A protein surface that mixes exposed hydrocarbon with charged groups poses a double problem. A binder must cover the nonpolar atoms closely while replacing the hydrogen bonds that buried polar groups once made with water. The target here, a flavin-nucleotide-binding protein from Coriobacteriia, offers such a surface across helices, strands and loops, and the binder is a nanobody.

Target sequence: MAVMPKEVQDAFNQMKNVVLATSTPDGVPNVDPMGMKKVIDAETVYISDQFFNKTLANLKENQKVAITFWGDEGAYQIHGTATYINEGEQFEELKAWVDGCFAAMGAPITAKGGVLVHVDELFTCLPGPNAGAKLA

Starting nanobody: EVQLVESGGGLVQPGGSLTLSCAASGFTESSILMAWYRQAPGKKRELVAGIMFWGIYRYDDSVKGRFTISRDNAKNSVYLQMNSLRAEDTAVYYCAREDPRRIYKFELVWGQGTLVTVSS

This is the structural model for those sequences.
């Protein structure tokens, strides 16, 4: 389990999208860009499910995931363990946030679930002599 | 502590244009949602346009083709370009943003409003 530095938490929240990677148990990869996301705490990030398809199927059978996100001042990769949620108090609060955002822009979109990703390892992806180095 | 400040309102003739802007102070976090609402005298506050952090946007039907919402994430600001203004666009315009400091709760933060009057 790894603790994200504040800089990384801020980067996660500030990037327009993050890319979530999942795979089948035998290693067939899938990646999707995700915009409705946020940091929960220093060890956990959340990605909302409005339109998951292959991602949801993969998460049912393989909870190991990667997330990459980048911008002008940083590039990062998370290796994590995913927990899919679609019920309970925590989910209902996160769903209310997601649904509230879409409703406030007049969009008929609601969350059907979401993924809590617990950070196992964190890496820099910036080019240079330290490319790929583990940060936590 | 946190303030949203609208600017750009004023008096304009029908067919004219205005650009509204809204800046946040006291926010260090980016909002997922930013939006413009308006309230005409005697009416309830209603959505004009909204925009998500990654650029997806929607408009009320009454303003489609005339208004354009945009945001500048680096400046933590949202804008409304209003063209071909009509008398029925007269209202107080409010900036609204999802409160990014709420991890488990949806809440909008509102500006004080800026008056737009369209009149000959």
């Amino acid at each position: 389990m790894a603790v994200m530095p504040k800089e990384v938490q801020d980067a996660f929240n500030q990037m327009k999208n993050v890319v979530l990677a999942t795979s089948t148990p035998d290693g067939v990869p899938n990646v999707d860009p995700m915009g409705m996301k946020k940091v929960i705490d220093a060890e956990t990030v959340y990605i909302s499910d409005q339109f998951f398809n292959k991602t949801l199927a993969n998460l049912k059978e393989n909870q190991k995931v990667a997330i990459t996100f980048w911008g002008d001042e940083g590039a990062y990769q998370i290796h994590g363990t995913a927990t899919y949620i679609n019920e309970g108090e925590q989910f209902e609060e996160l769903k209310a946030w997601v649904d509230g955002c879409f409703a406030a822009m007049g969009a008929p979109i609601t969350a059907k679930g979401g993924v809590l990703v617990h950070v196992d390892e964190l890496f820099t992806c910036l080019p240079g002599p330290n490319a790929g180095a583990k940060l936590a | 502590e946190v303030q949203l400040v609208e600017s750009g309102g004023g008096l304009v003739q029908p067919g004219g244009s205005l650009t509204l802007s809204c800046a946040a102070s006291g926010f260090t976090e980016s909002s997922i949602l930013m939006a413009w609402y308006r309230q005409a005298p005697g009416k309830k506050r209603e959505l004009v346009a909204g925009i998500m952090f990654w650029g997806i946007y929607r408009y009320d039907d009454s303003v489609k083709g005339r208004f354009t919402i945009s945001r500048d994430n680096a400046k933590n600001s949202v804008y409304l370009q209003m063209n071909s203004l009509r008398a029925e666009d007269t209202a107080v315009y409010y900036c609204a943003r999802e409160d990014p400091r709420r991890i488990y709760k949806f809440e909008l933060v509102w500006g004080q409003g800026t008056l737009v009057t369209v009149s000959s």

Residues are numbered sequentially along each chain, not by an antibody scheme. All structures and binding outcomes below come from computation, and none has been measured. Every mutation is in the nanobody, and each mutant is compared with the parent sequence, meaning the best design up to that point.

M52V shortens a CDR2 methionine that lies against the target's Met36, Cys101, Phe102 and Met105. Predicted binding is about the same, and the parent sequence stays. Valine keeps only Met105, but the pose shifts and a salt bridge forms between binder Glu29 and target Lys6. Gains elsewhere may offset the lost packing.

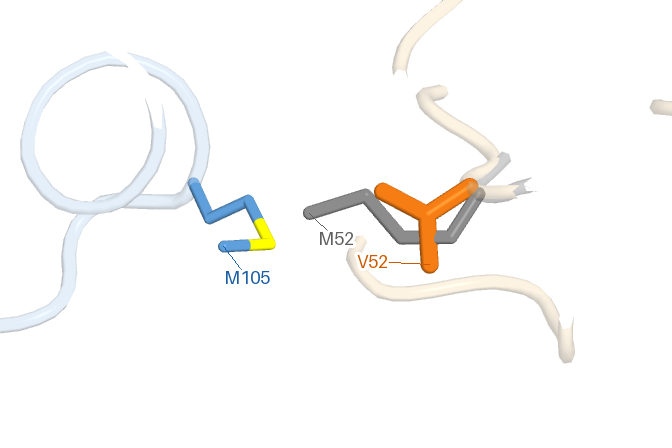
M52V beside target Met105, with the old binder overlaid on the new pose (old side chain gray, new one orange, target residues blue). Only one of the repeated predictions is pictured each time, with dashes for its possible hydrogen bonds; the discussion ignores those that don't recur across predictions.

The next mutant combines F53K and F106Y. Binder Phe53 rests on target Gln14, Met15 and Lys16, while binder Phe106 covers target Trp97, Gly100 and Cys101. The modelled interaction gets much weaker, and no reliable complex emerges. A positive charge near Lys16 or a hydroxyl against the helix could be responsible.

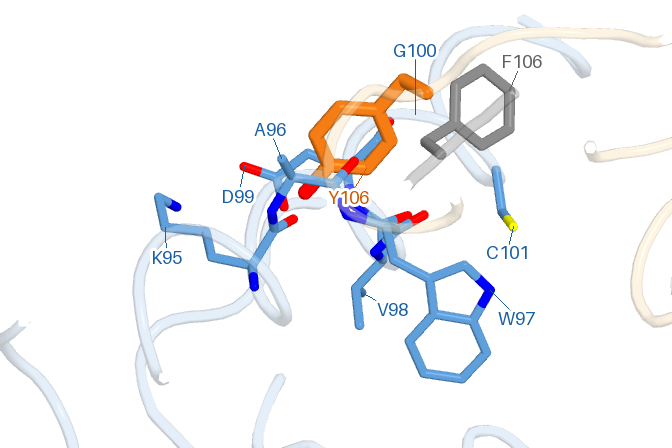
F106Y overlaid on the parent pose, with target Lys95 through Cys101.

S30Y and L108I alter a CDR1 serine that grazes target Gln14 and a CDR3 leucine with no steady partner. This mutant is predicted to bind far worse and cannot be placed with confidence. Tyrosine may be too bulky here, although the sparse original contacts explain little.

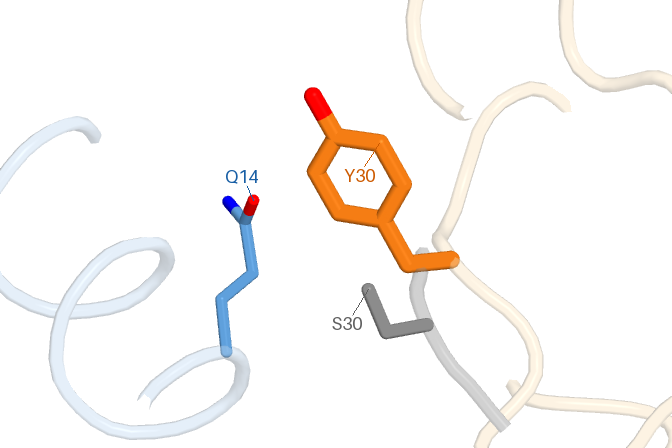
S30Y beside target Gln14.

G50Y comes paired with Y104F. Binder Gly50 just reaches target Met105, while binder Tyr104 lies along target Gln90, Glu93 and Leu94 and hydrogen-bonds to Gln90. The pair is expected to reduce affinity greatly, leaving no dependable pose. Phenylalanine lacks the hydrogen-bonding hydroxyl, and a ring in place of glycine may crowd the interface, so either could contribute.

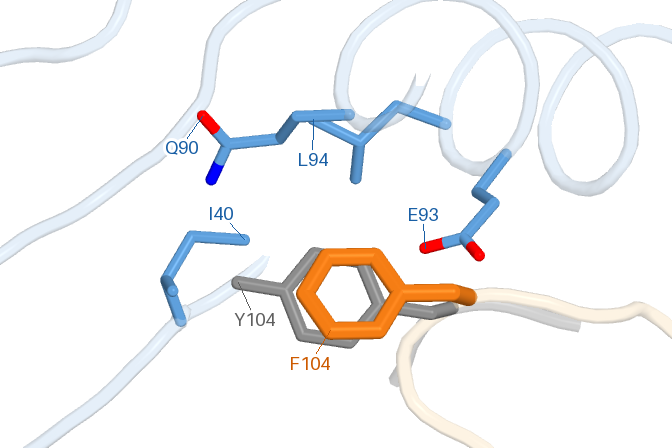
Y104F among target Ile40, Gln90, Glu93 and Leu94.

I32V and F53I together trim two side chains, an isoleucine touching target Met36 and Cys101 and the phenylalanine over target Gln14 to Lys16. The modelled interaction gets much stronger, and this becomes the parent sequence. Val32 keeps its partners and adds target Trp97, Ile53 only skims the surface, and binder Trp54 gains target Phe102. Less bulk may let the loops seat better, but neither mutation can be credited alone.

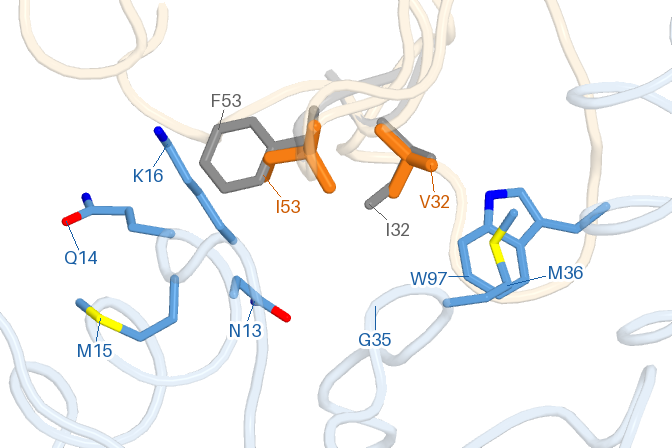
I32V and F53I with target Asn13 through Lys16, Gly35, Met36 and Trp97.

E98V replaces a CDR3 glutamate that hydrogen-bonds to target Trp97 and presses against both Trp97 and Cys101. Predicted binding is far worse, with no well-defined complex. Valine's side chain cannot accept a hydrogen bond from the indole NH, which probably leaves that group without a partner.

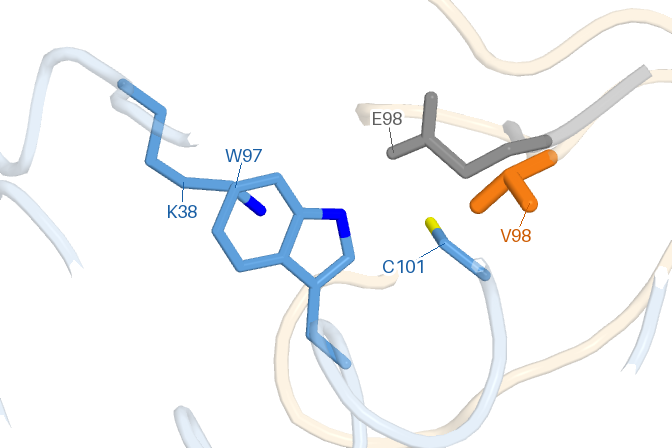
E98V overlaid on the parent pose near target Lys38, Trp97 and Cys101.

In CDR3, Ile103 touches target Ile40 and makes a backbone hydrogen bond to target Lys38. The mutation I103L is expected to reduce affinity. Both interactions survive, so the contacts do not explain the decline. Perhaps beta-branched isoleucine better supports an extended backbone beside the target strand.

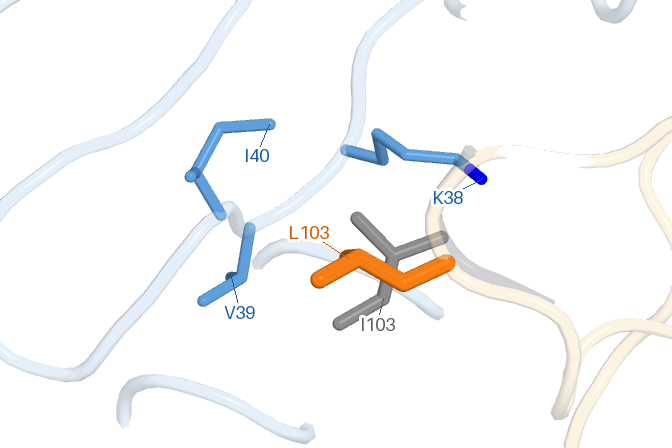
I103L alongside target Lys38, Val39 and Ile40.

G50L adds a side chain to the CDR2 glycine that lightly contacts target Met105. The modelled interaction becomes far weaker, and the pose is uncertain. This position probably lacks room for a large residue, which would also fit the earlier mutant containing G50Y.

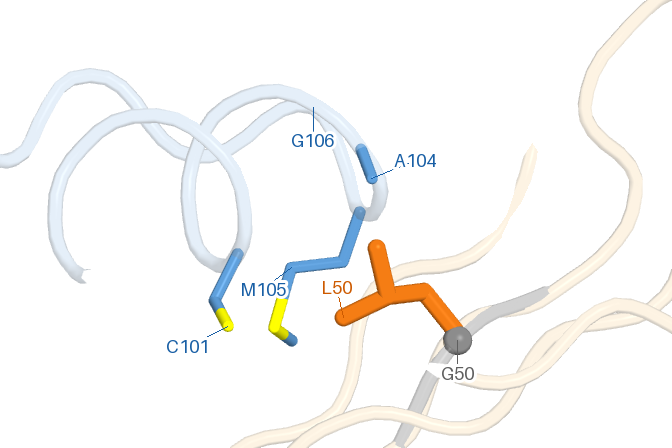
G50L overlaid on the parent pose near target Cys101, Ala104, Met105 and Gly106.

S30Y now accompanies L33D. The serine brushes target Asn13 and Gln14, and the leucine sits on target Cys101, Ala104 and Met105. This mutant is predicted to bind much worse and yields no trustworthy pose. Burying a carboxylate on that nonpolar patch is likely costly, though the tyrosine may share the blame.

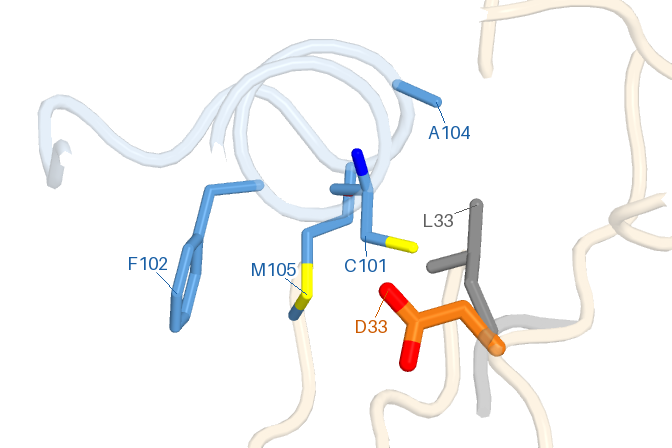
L33D overlaid on the parent pose near target Cys101, Phe102, Ala104 and Met105.

I56L moves the branch point of a CDR2 side chain that scarcely reaches target Met105. It is expected to enhance affinity and joins the parent sequence. Leu56 now rests against the methionine, suggesting that branching farther from the backbone puts hydrocarbon where the target can meet it.

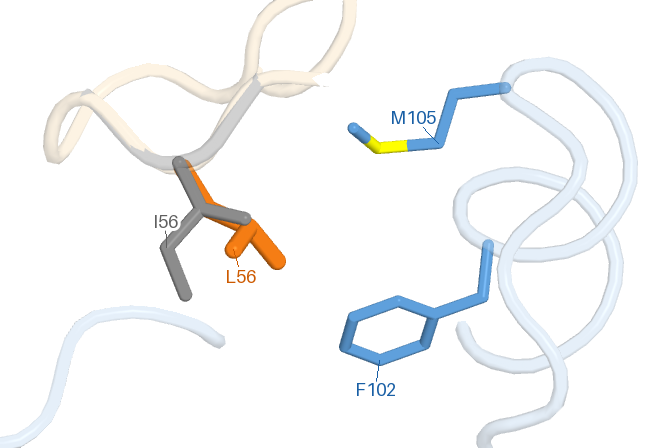
I56L with target Phe102 and Met105.

R58G removes a CDR2 side chain that runs along target Met105, Gly106 and Ala107 and hydrogen-bonds to the Gly106 backbone. The modelled interaction gets much weaker. Glycine retains only a faint contact with Met105, and binder Val32 and Leu33 also lose packing. New contacts, including a backbone hydrogen bond between binder Gly50 and target Ala104, apparently cannot replace arginine's hold on the loop.

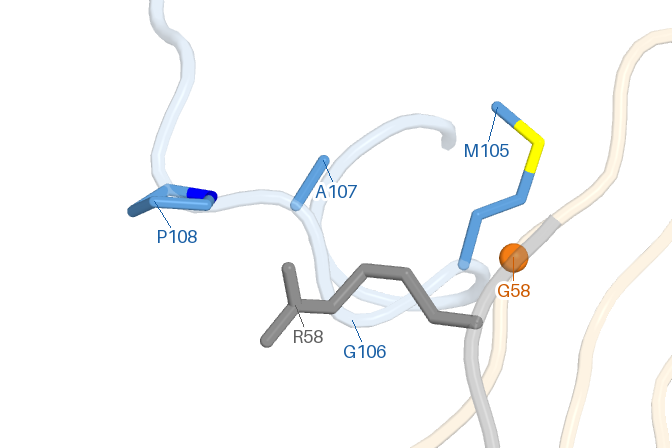
R58G beside target Met105, Gly106, Ala107 and Pro108.

L33A cuts back the CDR1 leucine covering target Cys101, Ala104 and Met105. A large reduction in affinity is expected, and no convincing pose remains. Since alanine brings no charge, the loss of hydrophobic bulk seems sufficient to do the damage.

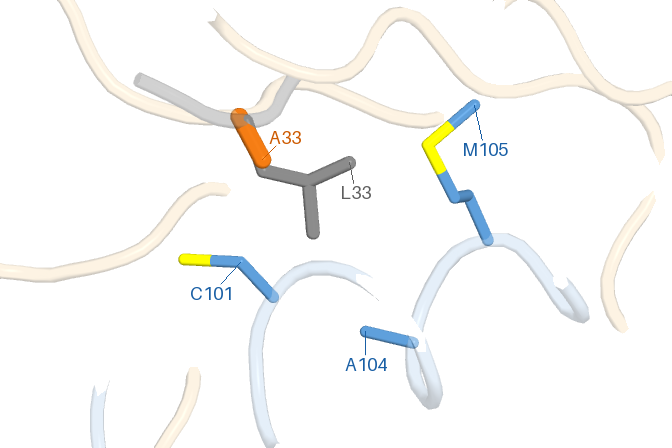
L33A overlaid on the parent pose near target Cys101, Ala104 and Met105.

S30T adds a methyl group to a serine that, in the current parent sequence, leans on target Gln14. The mutant is predicted to bind better and is carried forward. Thr30 has the same partner, so the contacts give no clear reason. A snugger fit or a more restrained loop is plausible.

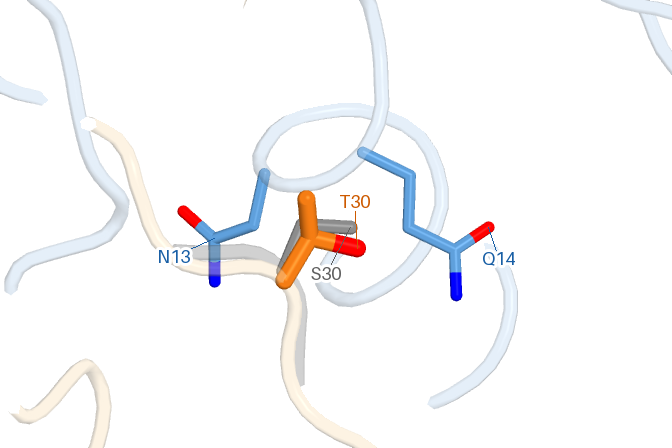
S30T beside target Asn13 and Gln14.

I51F is combined with I103L. Binder Ile51 makes marginal contact with target Met105, and binder Ile103 engages target Lys38 and Ile40. The modelled interaction is far weaker. Both positions keep their contacts, but binder Leu33, Trp54 and Arg58 lose some packing while Leu56 and Phe106 gain some. I103L alone costs less in an earlier parent sequence, hinting that the phenylalanine adds strain in CDR2.

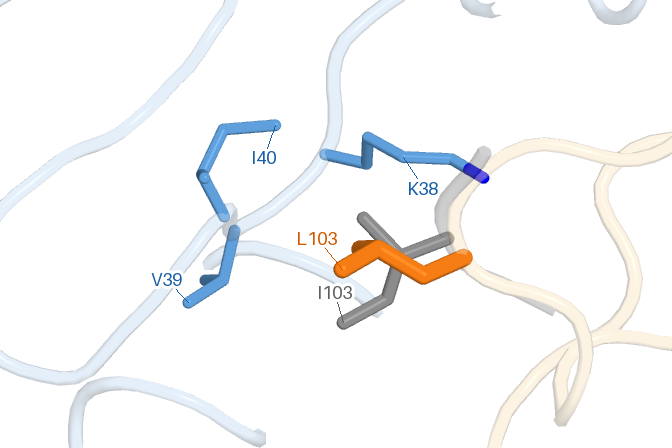
I103L in the double mutant, with target Lys38, Val39 and Ile40.

L33Y puts a phenol ring where leucine meets target Cys101, Ala104 and Met105. This mutant is predicted to bind worse. Tyr33 keeps those partners and even hydrogen-bonds to the Ala104 backbone, but binder Leu108 loses its contact with that alanine. The ring probably supplies the bulk that L33A lacks while fitting less well than leucine.

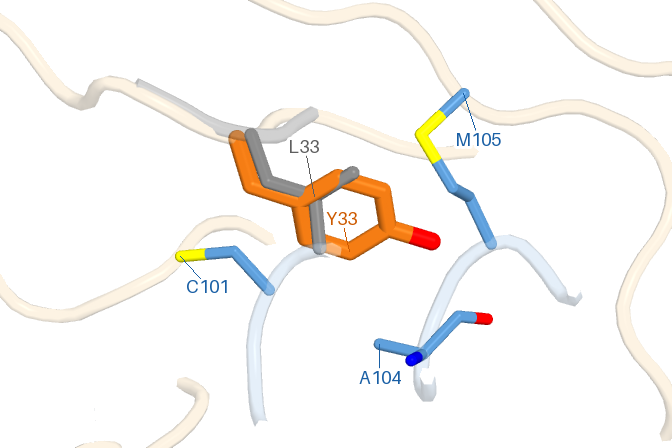
L33Y against target Cys101, Ala104 and Met105.

L56G deletes the CDR2 side chain resting on target Met105. It is expected to reduce affinity sharply. Gly56 hardly reaches the methionine, binder Met52 loses target Cys101, and binder Ile103 loses target Ile40. Lost packing and a more flexible loop may both contribute.

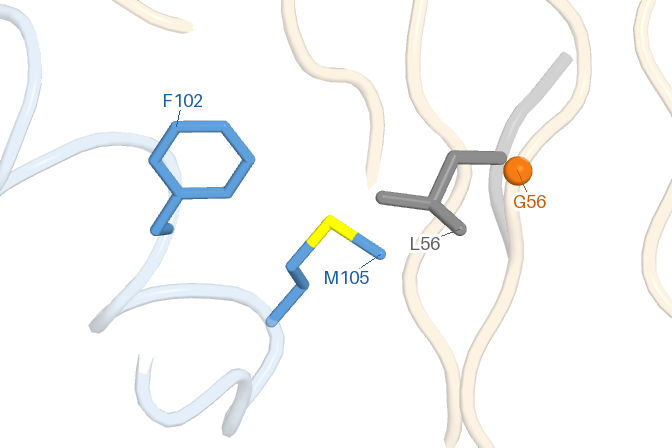
L56G with target Phe102 and Met105.

The best design of the series carries S30T, I32V, F53I and I56L. It has a confidently modelled interface and is predicted to bind far better than the starting nanobody.

Final sequence: EVQLVESGGGLVQPGGSLTLSCAASGFTETSVLMAWYRQAPGKKRELVAGIMIWGLYRYDDSVKGRFTISRDNAKNSVYLQMNSLRAEDTAVYYCAREDPRRIYKFELVWGQGTLVTVSS

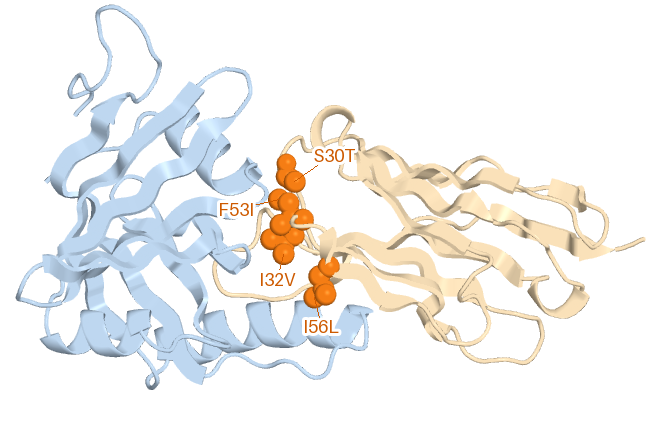
The whole final complex, with the target pale blue, the binder pale orange and the side chains that differ from the start as orange spheres.

The predictions favor a binder that covers the target helix from Trp97 to Met105 with well-fitted nonpolar side chains. Leucine is the best residue tried at binder positions 33 and 56, with Met52, Trp54 and Phe106 completing the cover, although position 52 tolerates valine. The binder also does best with threonine at 30 and the smaller pair Val32 and Ile53.

Around this patch, the predictions favor specific polar partners: binder Glu98 for target Trp97, and binder Arg58 for the backbone of target Gly106. The model also retains hydrogen bonds from binder Tyr37 to target Ala104, from binder Tyr104 to target Gln90, and from the CDR3 backbone to target Lys38, where isoleucine is preferred to leucine at binder position 103. The changes to avoid in the binder are bulk at 50, a nonpolar replacement such as valine at 98, and truncation at 33, 56 or 58.